Researcher: The target is the glutamine amidotransferase YafJ from Acidipropionibacterium: MCRLFGFMTDRPRAVAAAAGEDLRTFHDLGRIHRDGWGIAAWQGDEPTVVRDPGPVMQSTRFWPMVDALVTDQAMFHLRLASEGLAVTTENCHPFRAGNVCFAHNGQFDKSPAIVAEASATSSYRPRGTTDSELYFALILGHHERGADWPEAIMAAARTIIDLVPQGRVWALDCLLGTPEALYAFSLAFPEQVPDKPEGYFDLHFLSTEDEGGRSLRISSQGPESPEWTLLTQRTVLRIERSTLTLSTTPWQRPRRARSRLEFASQRSYP

The starting binder is a nanobody, numbered sequentially along its chain: QVQLQESGGGLVQAGGSLRLSCAASGNIFSNIAMGWYRQAPGKEREFVAAIEGSGNTNYADSVKGRFTISRDNAKNTVYLQMNSLKPEDTAVYYCASIGNRYWGQGTQVTVSS

The two are predicted to dock like this:
């Protein structure tokens, strides 16, 4: 169980300036989520990725780095390691493939079926041992076969739900960053998660504009004010880089050989 | 705007117990991660314990096993149960939101030997 944070601005800014006080709140959640931290920040098409298995609250490099990094798009992760998973750099988020970065909040069992599926369908080879890295591998595999990013995320989520035993998928919340856009996806099964409050796996976003420019922030931490918008479950939000144009793609159950007349009906994945 | 008010401090003998309370006002308390901090005379303010909305907790090493943080979201209150108190636990104890946006006024805890 982890914390996600991300932002996009309409012009490059120092990370600390772009994220403001929300970055301090996120950082200090590292008092609880202490099994690693990571940042991906884009300069042009290429991300700078930093991952550290140590507690962020004890880091001497976090604040100097976020004060010095200049970007219009970043994503952040604080790790609280699942039982049995190693606290190592390789298991820290964000995970990276080329110019694409991924961070996950949630948990699902690594069944032999899901491990085999990721290995068979993706050219990406996990460096660590997390369920999250297999999720990323599945997304990349679907994208390699022609899905756009929203379709790839939803198809990977469907694959996990189909191949992981019932009751063993808690949440598939993620951020995925590309040179063109930041994507956010929220999918949780709160009835399967012991003793978590309602909304623990929610994602919220905040769009602002001031004299410094336009910005959008995404957070898994509950909002401190009513201006934050809840991301609808089973929906991929896309934030276009530079323009901050928002678009959404709702969850659609993948259709095998369905007719054109059936496109008018939608079924939610249970 | 969240406002925080501590209570339950006082004088106690070494080995004794106290329970601190922090009443929070305002919206969204159940979603806000909360903590206890302390500052002894002549020392820097230091972290004591944290609790997030999910109930996940963490403690400073110096208090682990002796102190327990808890929250009652229905009462908008965070607690710190302090057991096996030592003279080095003497400090002003502060309730705060994680990220330090909101702070209480502090409550004095004095542990006599």
């Amino acid at each position: 169980m982890c914390r996600l944070f991300g932002f996009m601005t309409d012009r490059p800014r120092a990370v600390a300036a772009a994220a403001g006080e929300d970055l301090r709140t996120f950082h200090d959640l590292g008092r609880i989520h202490r099994d690693g931290w990571g940042i991906a920040a884009w300069q042009g098409d290429e991300p700078t990725v930093v991952r550290d298995p140590g507690p962020v609250m004890q880091s001497t490099r976090f604040w100097p780095m976020v004060d010095a990094l200049v970007t219009d798009q970043a994503m952040f992760h604080l790790r609280l390691a699942s039982e049995g998973l190693a606290v190592t750099t390789e298991n820290c988020h964000p995970f990276r493939a080329g110019n694409v970065c991924f961070a996950h909040n949630g948990q699902f069992d690594k069944s032999p079926a899901i491990v085999a599926e990721a290995s068979a369908t993706s050219s990406y080879r996990p460096r660590g041992t997390t369920d999250s890295e297999l999720y990323f591998a599945l997304i990349l595999g679907h994208h390699e076969r022609g899905a756009d990013w929203p379709e790839a995320i939803m198809a990977a989520a469907r694959t996990i739900i189909d191949l992981v035993p019932q009751g063993r998928v808690w949440a598939l919340d993620c951020l995925l960053g590309t040179p063109e856009a930041l994507y956010a996806f929220s999918l949780a099964f709160p009835e399967q998660v012991p003793d978590k409050p309602e909304g623990y796996f929610d994602l919220h976003f905040l769009s602002t504009e001031d004299e410094g420019g336009r910005s959008l922030r995404i957070s898994s931490q509950g909002p401190e004010s009513p201006e934050w918008t809840l991301l609808t479950q089973r929906t991929v939000l896309r934030i276009e880089r530079s323009t901050l144009t928002l678009s959404t793609t709702p969850w659609q159950r993948p259709r095998r050989a369905r007719s054109r007349l059936e496109f008018a009906s939608q079924r939610s994945y249970p | 705007q969240v406002q925080l008010q501590e209570s339950g401090g006082g004088l106690v003998q070494a080995g004794g117990s106290l329970r601190l309370s922090c009443a929070a006002s305002g919206n969204i308390f159940s979603n806000i991660a909360m903590g206890w901090y302390r500052q002894a005379p002549g020392k820097e303010r230091e972290f004591v314990a944290a609790i997030e909305g999910s109930g996940n907790t963490n403690y400073a090493d110096s208090v682990k096993g002796r102190f327990t943080i808890s929250r009652d979201n229905a009462k908008n209150t965070v607690y710190l149960q302090m057991n096996s108190l030592k003279p080095e636990d003497t400090a002003v104890y502060y309730c705060a939101s994680i990220g330090n946006r909101y702070w209480g006024q502090g409550t004095q805890v004095t542990v006599s030997s």

Where does it sit?

Modeller: Against a helical stretch of the target from E21 to I32, and loops around H33, Y200 and E224. All structures and binding effects here are computed, so they may be mistaken.

Researcher: Does the nanobody edit pair E52A and R101P improve or worsen binding?

Modeller: It is predicted to worsen it greatly. E52 in CDR2 hydrogen-bonds to target H33 and Y200, while R101 in CDR3 forms salt bridges with target D22 and E224. Neither replacement can do that, and the variant has no reliable placement. Either loss could be responsible.

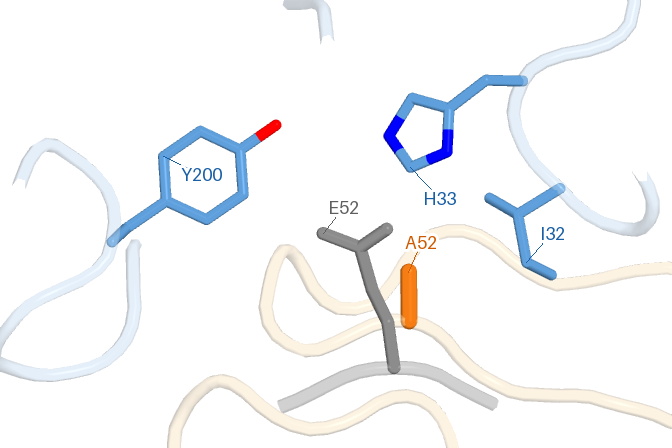
E52A beside target I32, H33 and Y200, with the old side chain gray, the new one orange and target residues blue. Only one of the repeated predictions is pictured each time, with dashes for its possible hydrogen bonds; only those that persist from model to model count as bonds in the text.

Researcher: Does the S54W and R101L variant retain less affinity than the starting design?

Modeller: Yes, less is expected. Tryptophan extends this CDR2 position's contact from target Y200 to K196 and P197, but leucine gives up the salt bridges. The lost charge pairing may outweigh the added surface, or the bulky ring may itself be unwelcome.

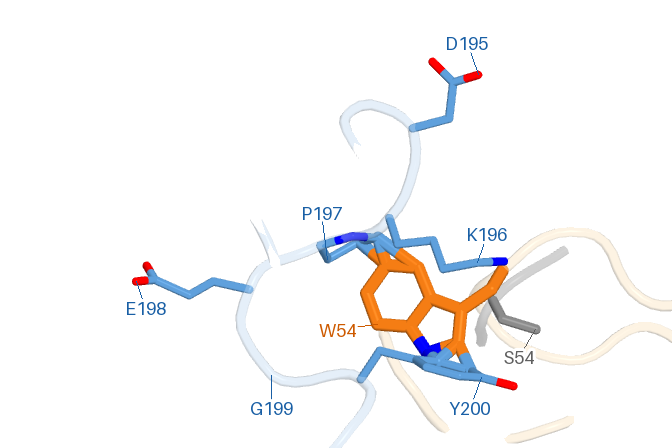
S54W with the target loop from D195 to Y200.

Researcher: Predict the consequence of I28T.

Modeller: Probably no change in engagement. I28 in CDR1 rests against target P223, and the smaller, polar threonine only grazes it, suggesting that contact contributes little. The starting design stays.

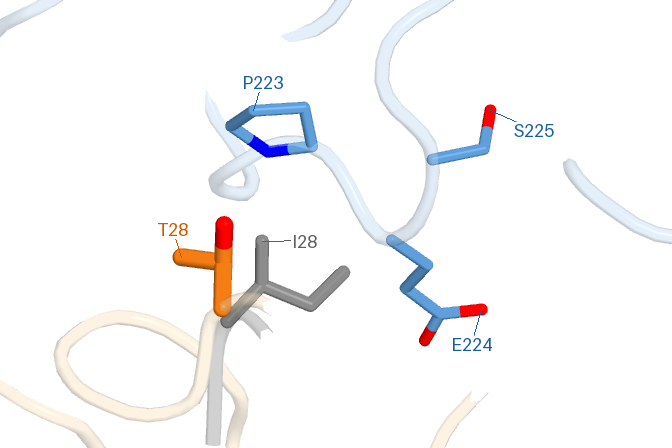
I28T near target P223, E224 and S225.

Researcher: Do I32L and G53N help or hurt?

Modeller: They help, in the prediction, and this becomes the best design so far. Leucine in CDR1 keeps isoleucine's contact with target E224. In CDR2, glycine hardly reaches target P197, whereas asparagine lies against P197 and Y200, and binder E52 gains contact with target H33. Filling that space plausibly helps, though the edits aren't separated.

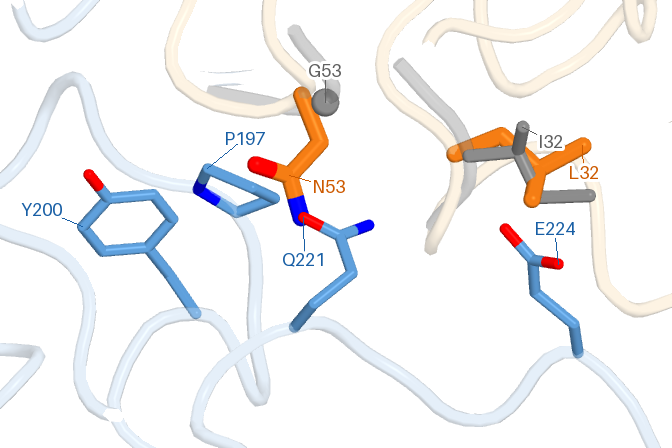
I32L and G53N with target P197, Y200, Q221 and E224.

Researcher: Does adding E52D and S54G leave less affinity?

Modeller: No, predicted affinity rises, and both carry forward. The shorter aspartate keeps the hydrogen bonds to target H33 and Y200, though it loses a salt bridge to target R3 that glutamate makes in the preceding design. Glycine trades serine's contacts with target K196 and Y200 for a backbone hydrogen bond to K196. Binder N56 gains a hydrogen bond to target Y200 and contact with L80. Together, the smaller residues may let CDR2 settle better.

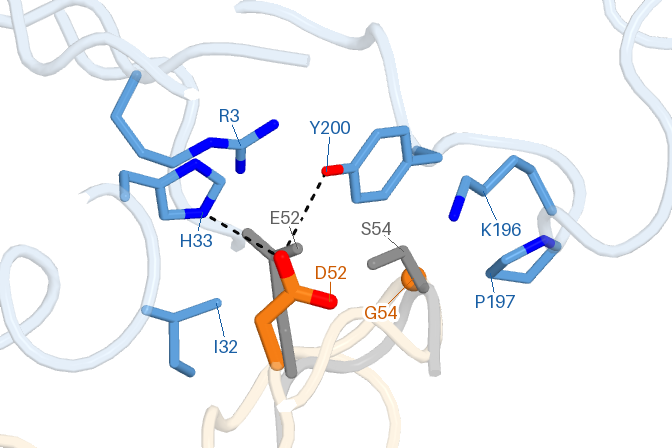
E52D and S54G among target R3, I32, H33, K196 and Y200.

Researcher: What follows from N53Q and G54R?

Modeller: Probably weaker engagement than the best design so far. Glutamine leaves target Y200 to hydrogen-bond with Q221, and arginine exchanges the backbone bond to target K196 for a salt bridge with D195. Meanwhile, the bonds from binder D52 to target H33 and binder N56 to target Y200 disappear. The longer side chains seem to disrupt more than they add.

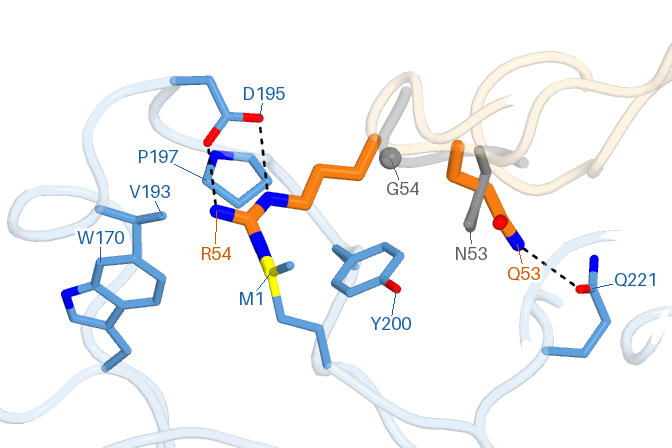
N53Q and G54R with target M1, D195, P197, Y200 and Q221.

Researcher: Is binding better or worse with L32F and I51V?

Modeller: Worse, by prediction. Phenylalanine meets target E224 as leucine does, and CDR2 position 51 only brushes target I32 either way. Framework Y37 even gains a hydrogen bond to target R31, so the contacts don't explain the decline.

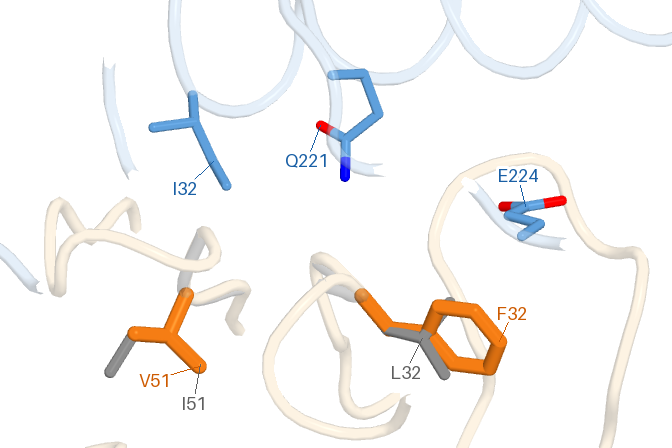
L32F and I51V with target I32, Q221 and E224.

Researcher: Does N58G retain less affinity than the best design so far?

Modeller: No, it is modelled to hold more, and it is kept. N58 in CDR2 hydrogen-bonds to the backbone of target R31 and leans on R34, while glycine merely skims that stretch. Lost contacts don't explain a gain; perhaps a side chain here costs more in fit than it returns.

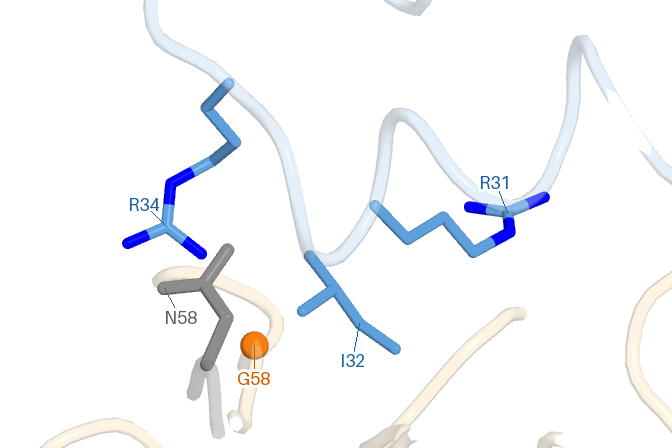
N58G opposite target R31, I32 and R34.

Researcher: What would I28V do to engagement?

Modeller: Probably nothing. Binder I28 now lies against target E224, and the shorter valine has only glancing contact with P223 and E224. As with threonine, trimming seems tolerated. Isoleucine stays.

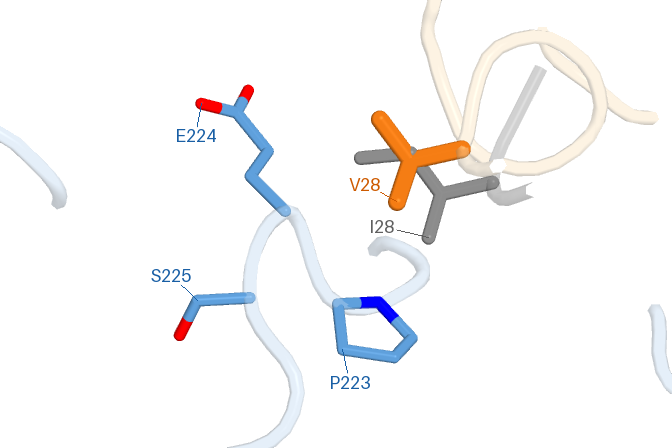
I28V near target P223, E224 and S225.

Researcher: Do G54N and G99E improve or worsen binding?

Modeller: They are expected to worsen it sharply. Asparagine bonds to the backbone of target Y200 in place of glycine's bond to K196. Binder D52 gains a salt bridge with target R3, but its bond to target Y200 goes, as does binder N53's contact with that ring. In CDR3, glutamate brings negative charge near target E224, against which binder R101 no longer rests. Charge repulsion and a disturbed CDR2 could both contribute.

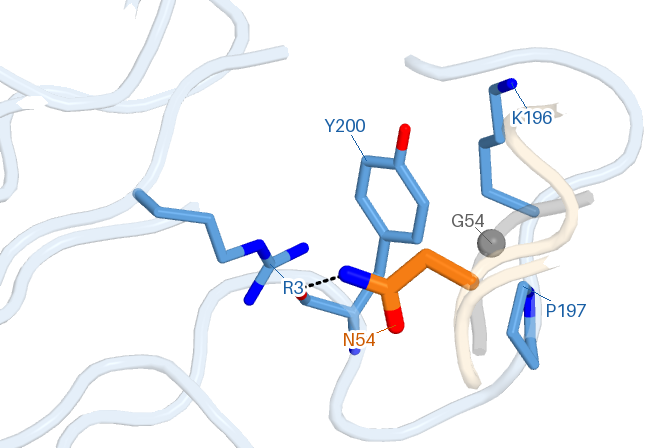
G54N with target R3, K196, P197 and Y200.

Researcher: Does G58D hold less affinity?

Modeller: Yes, the prediction is lower. Where glycine scarcely makes contact, aspartate presses against target R31 and forms a salt bridge with R34. Even complementary charge apparently fails to pay for a side chain here.

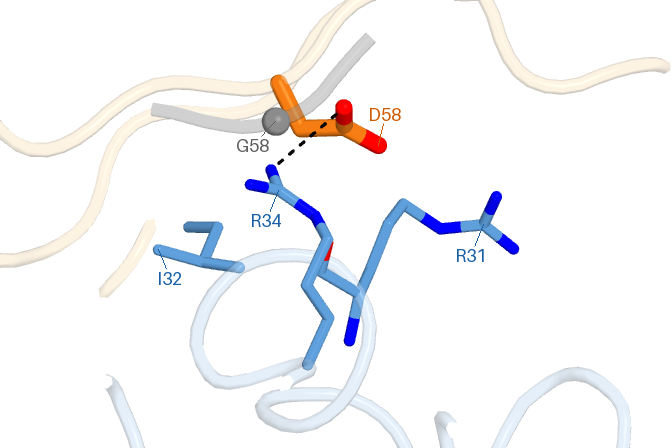
G58D opposite target R31, I32 and R34.

Researcher: Predict the effect of D52S with G58S.

Modeller: Probably much weaker engagement. Binder S52 still meets target I32 but lacks aspartate's hydrogen bonds to H33 and Y200. Binder S58 adds contact with target I32 and a bond to the R31 backbone. Losing the aspartate's bonds is a plausible cause, but so is filling position 58.

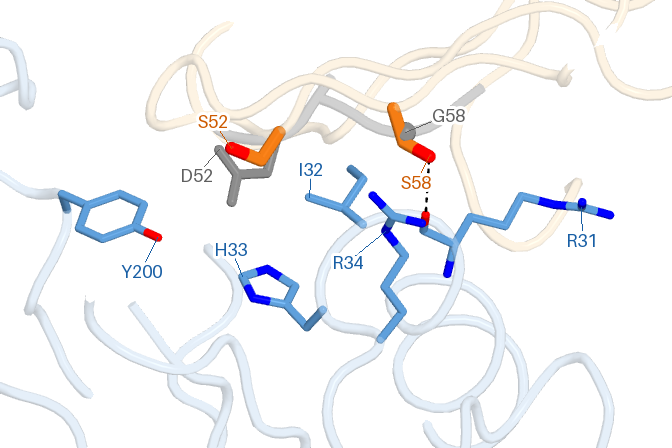
D52S and G58S with target R31, I32, H33, R34 and Y200.

Researcher: Is D52F alone an improvement or a setback?

Modeller: A large predicted setback, with no dependable bound arrangement. Phenylalanine cannot replace aspartate's hydrogen bonds to target H33 and Y200, and its ring may be too big for the space beside target I32.

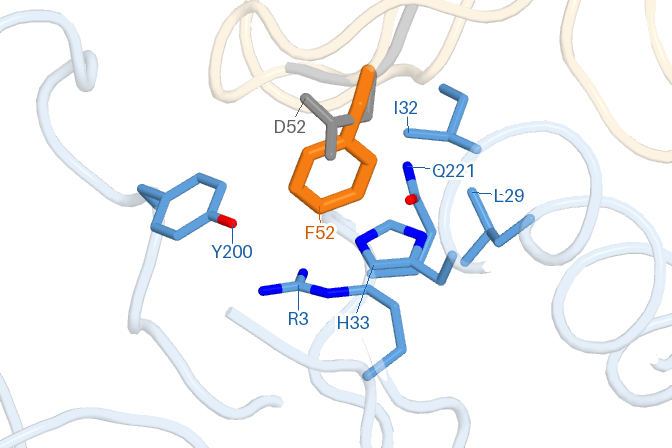
D52F among target R3, L29, I32, H33, Y200 and Q221.

Researcher: Do Y59F and S97G cost affinity?

Modeller: No, predicted affinity is about the same, and neither is adopted. Either ring at CDR2 position 59 only brushes target R34, and glycine in CDR3 drops serine's faint contact with target E224. Binder Y37 and Y102 gain hydrogen bonds to target R31 and E224 respectively, while binder R101 stops resting against E224. Both edited positions look peripheral.

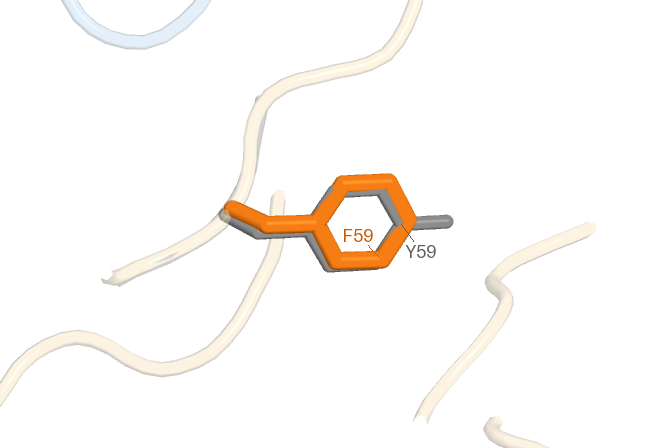
Y59F, with no target residue near enough to draw.

Researcher: And the consequence of N31L with G58N?

Modeller: Probably far weaker engagement. Leucine in CDR1 preserves asparagine's backbone bond to target Q221 and its contact with G222 and P223. Binder N58 regains its links to target R31 and R34. That reverses an earlier predicted gain, so it likely contributes, but leucine's share is unclear.

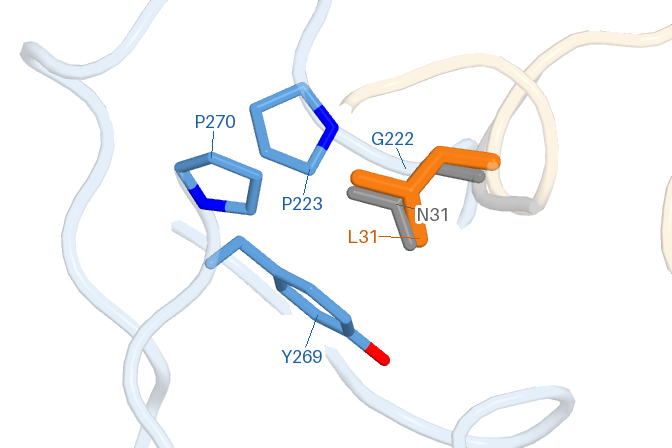
N31L with target G222, P223, Y269 and P270.

Researcher: Which design comes out best overall?

Modeller: The one carrying I32L, E52D, G53N, S54G and N58G, with a confidently modelled interface and far better predicted binding than the start: QVQLQESGGGLVQAGGSLRLSCAASGNIFSNLAMGWYRQAPGKEREFVAAIDNGGNTGYADSVKGRFTISRDNAKNTVYLQMNSLKPEDTAVYYCASIGNRYWGQGTQVTVSS

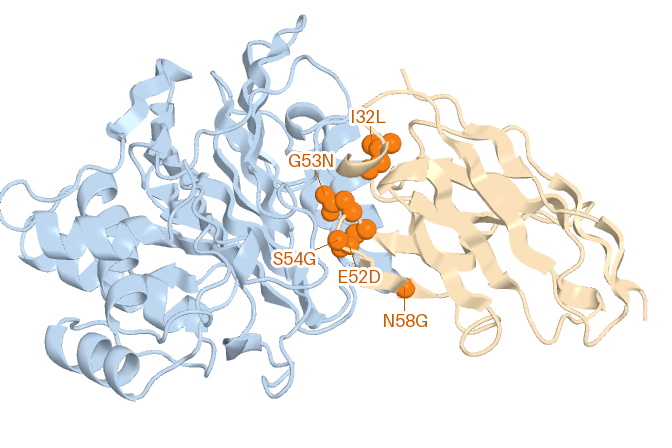
The final complex, with the target pale blue, the binder pale orange and side chains that differ from the start as orange spheres.

Researcher: What does this target want from a binder?

Modeller: The predictions favor a compact, polar CDR2: aspartate at 52 bonding to target H33 and Y200, asparagines at 53 and 56 meeting Y200, and glycines at 54 and 58. In CDR3, they favor keeping R101 against the target's acidic E21, D22 and E224, although it is never edited alone.

Supporting contacts come from binder N31 and L32 along the target's Q221 to E224 loop, and from hydrophobic binder F47, A50 and I98 on the target helix. Binder position 28 tolerates smaller side chains.

The predictions argue against losing the hydrogen bonds at 52, adding a side chain at 58 and, less certainly, putting bulk at 54 or negative charge near target E224. Extra contacts alone do not reliably raise predicted affinity.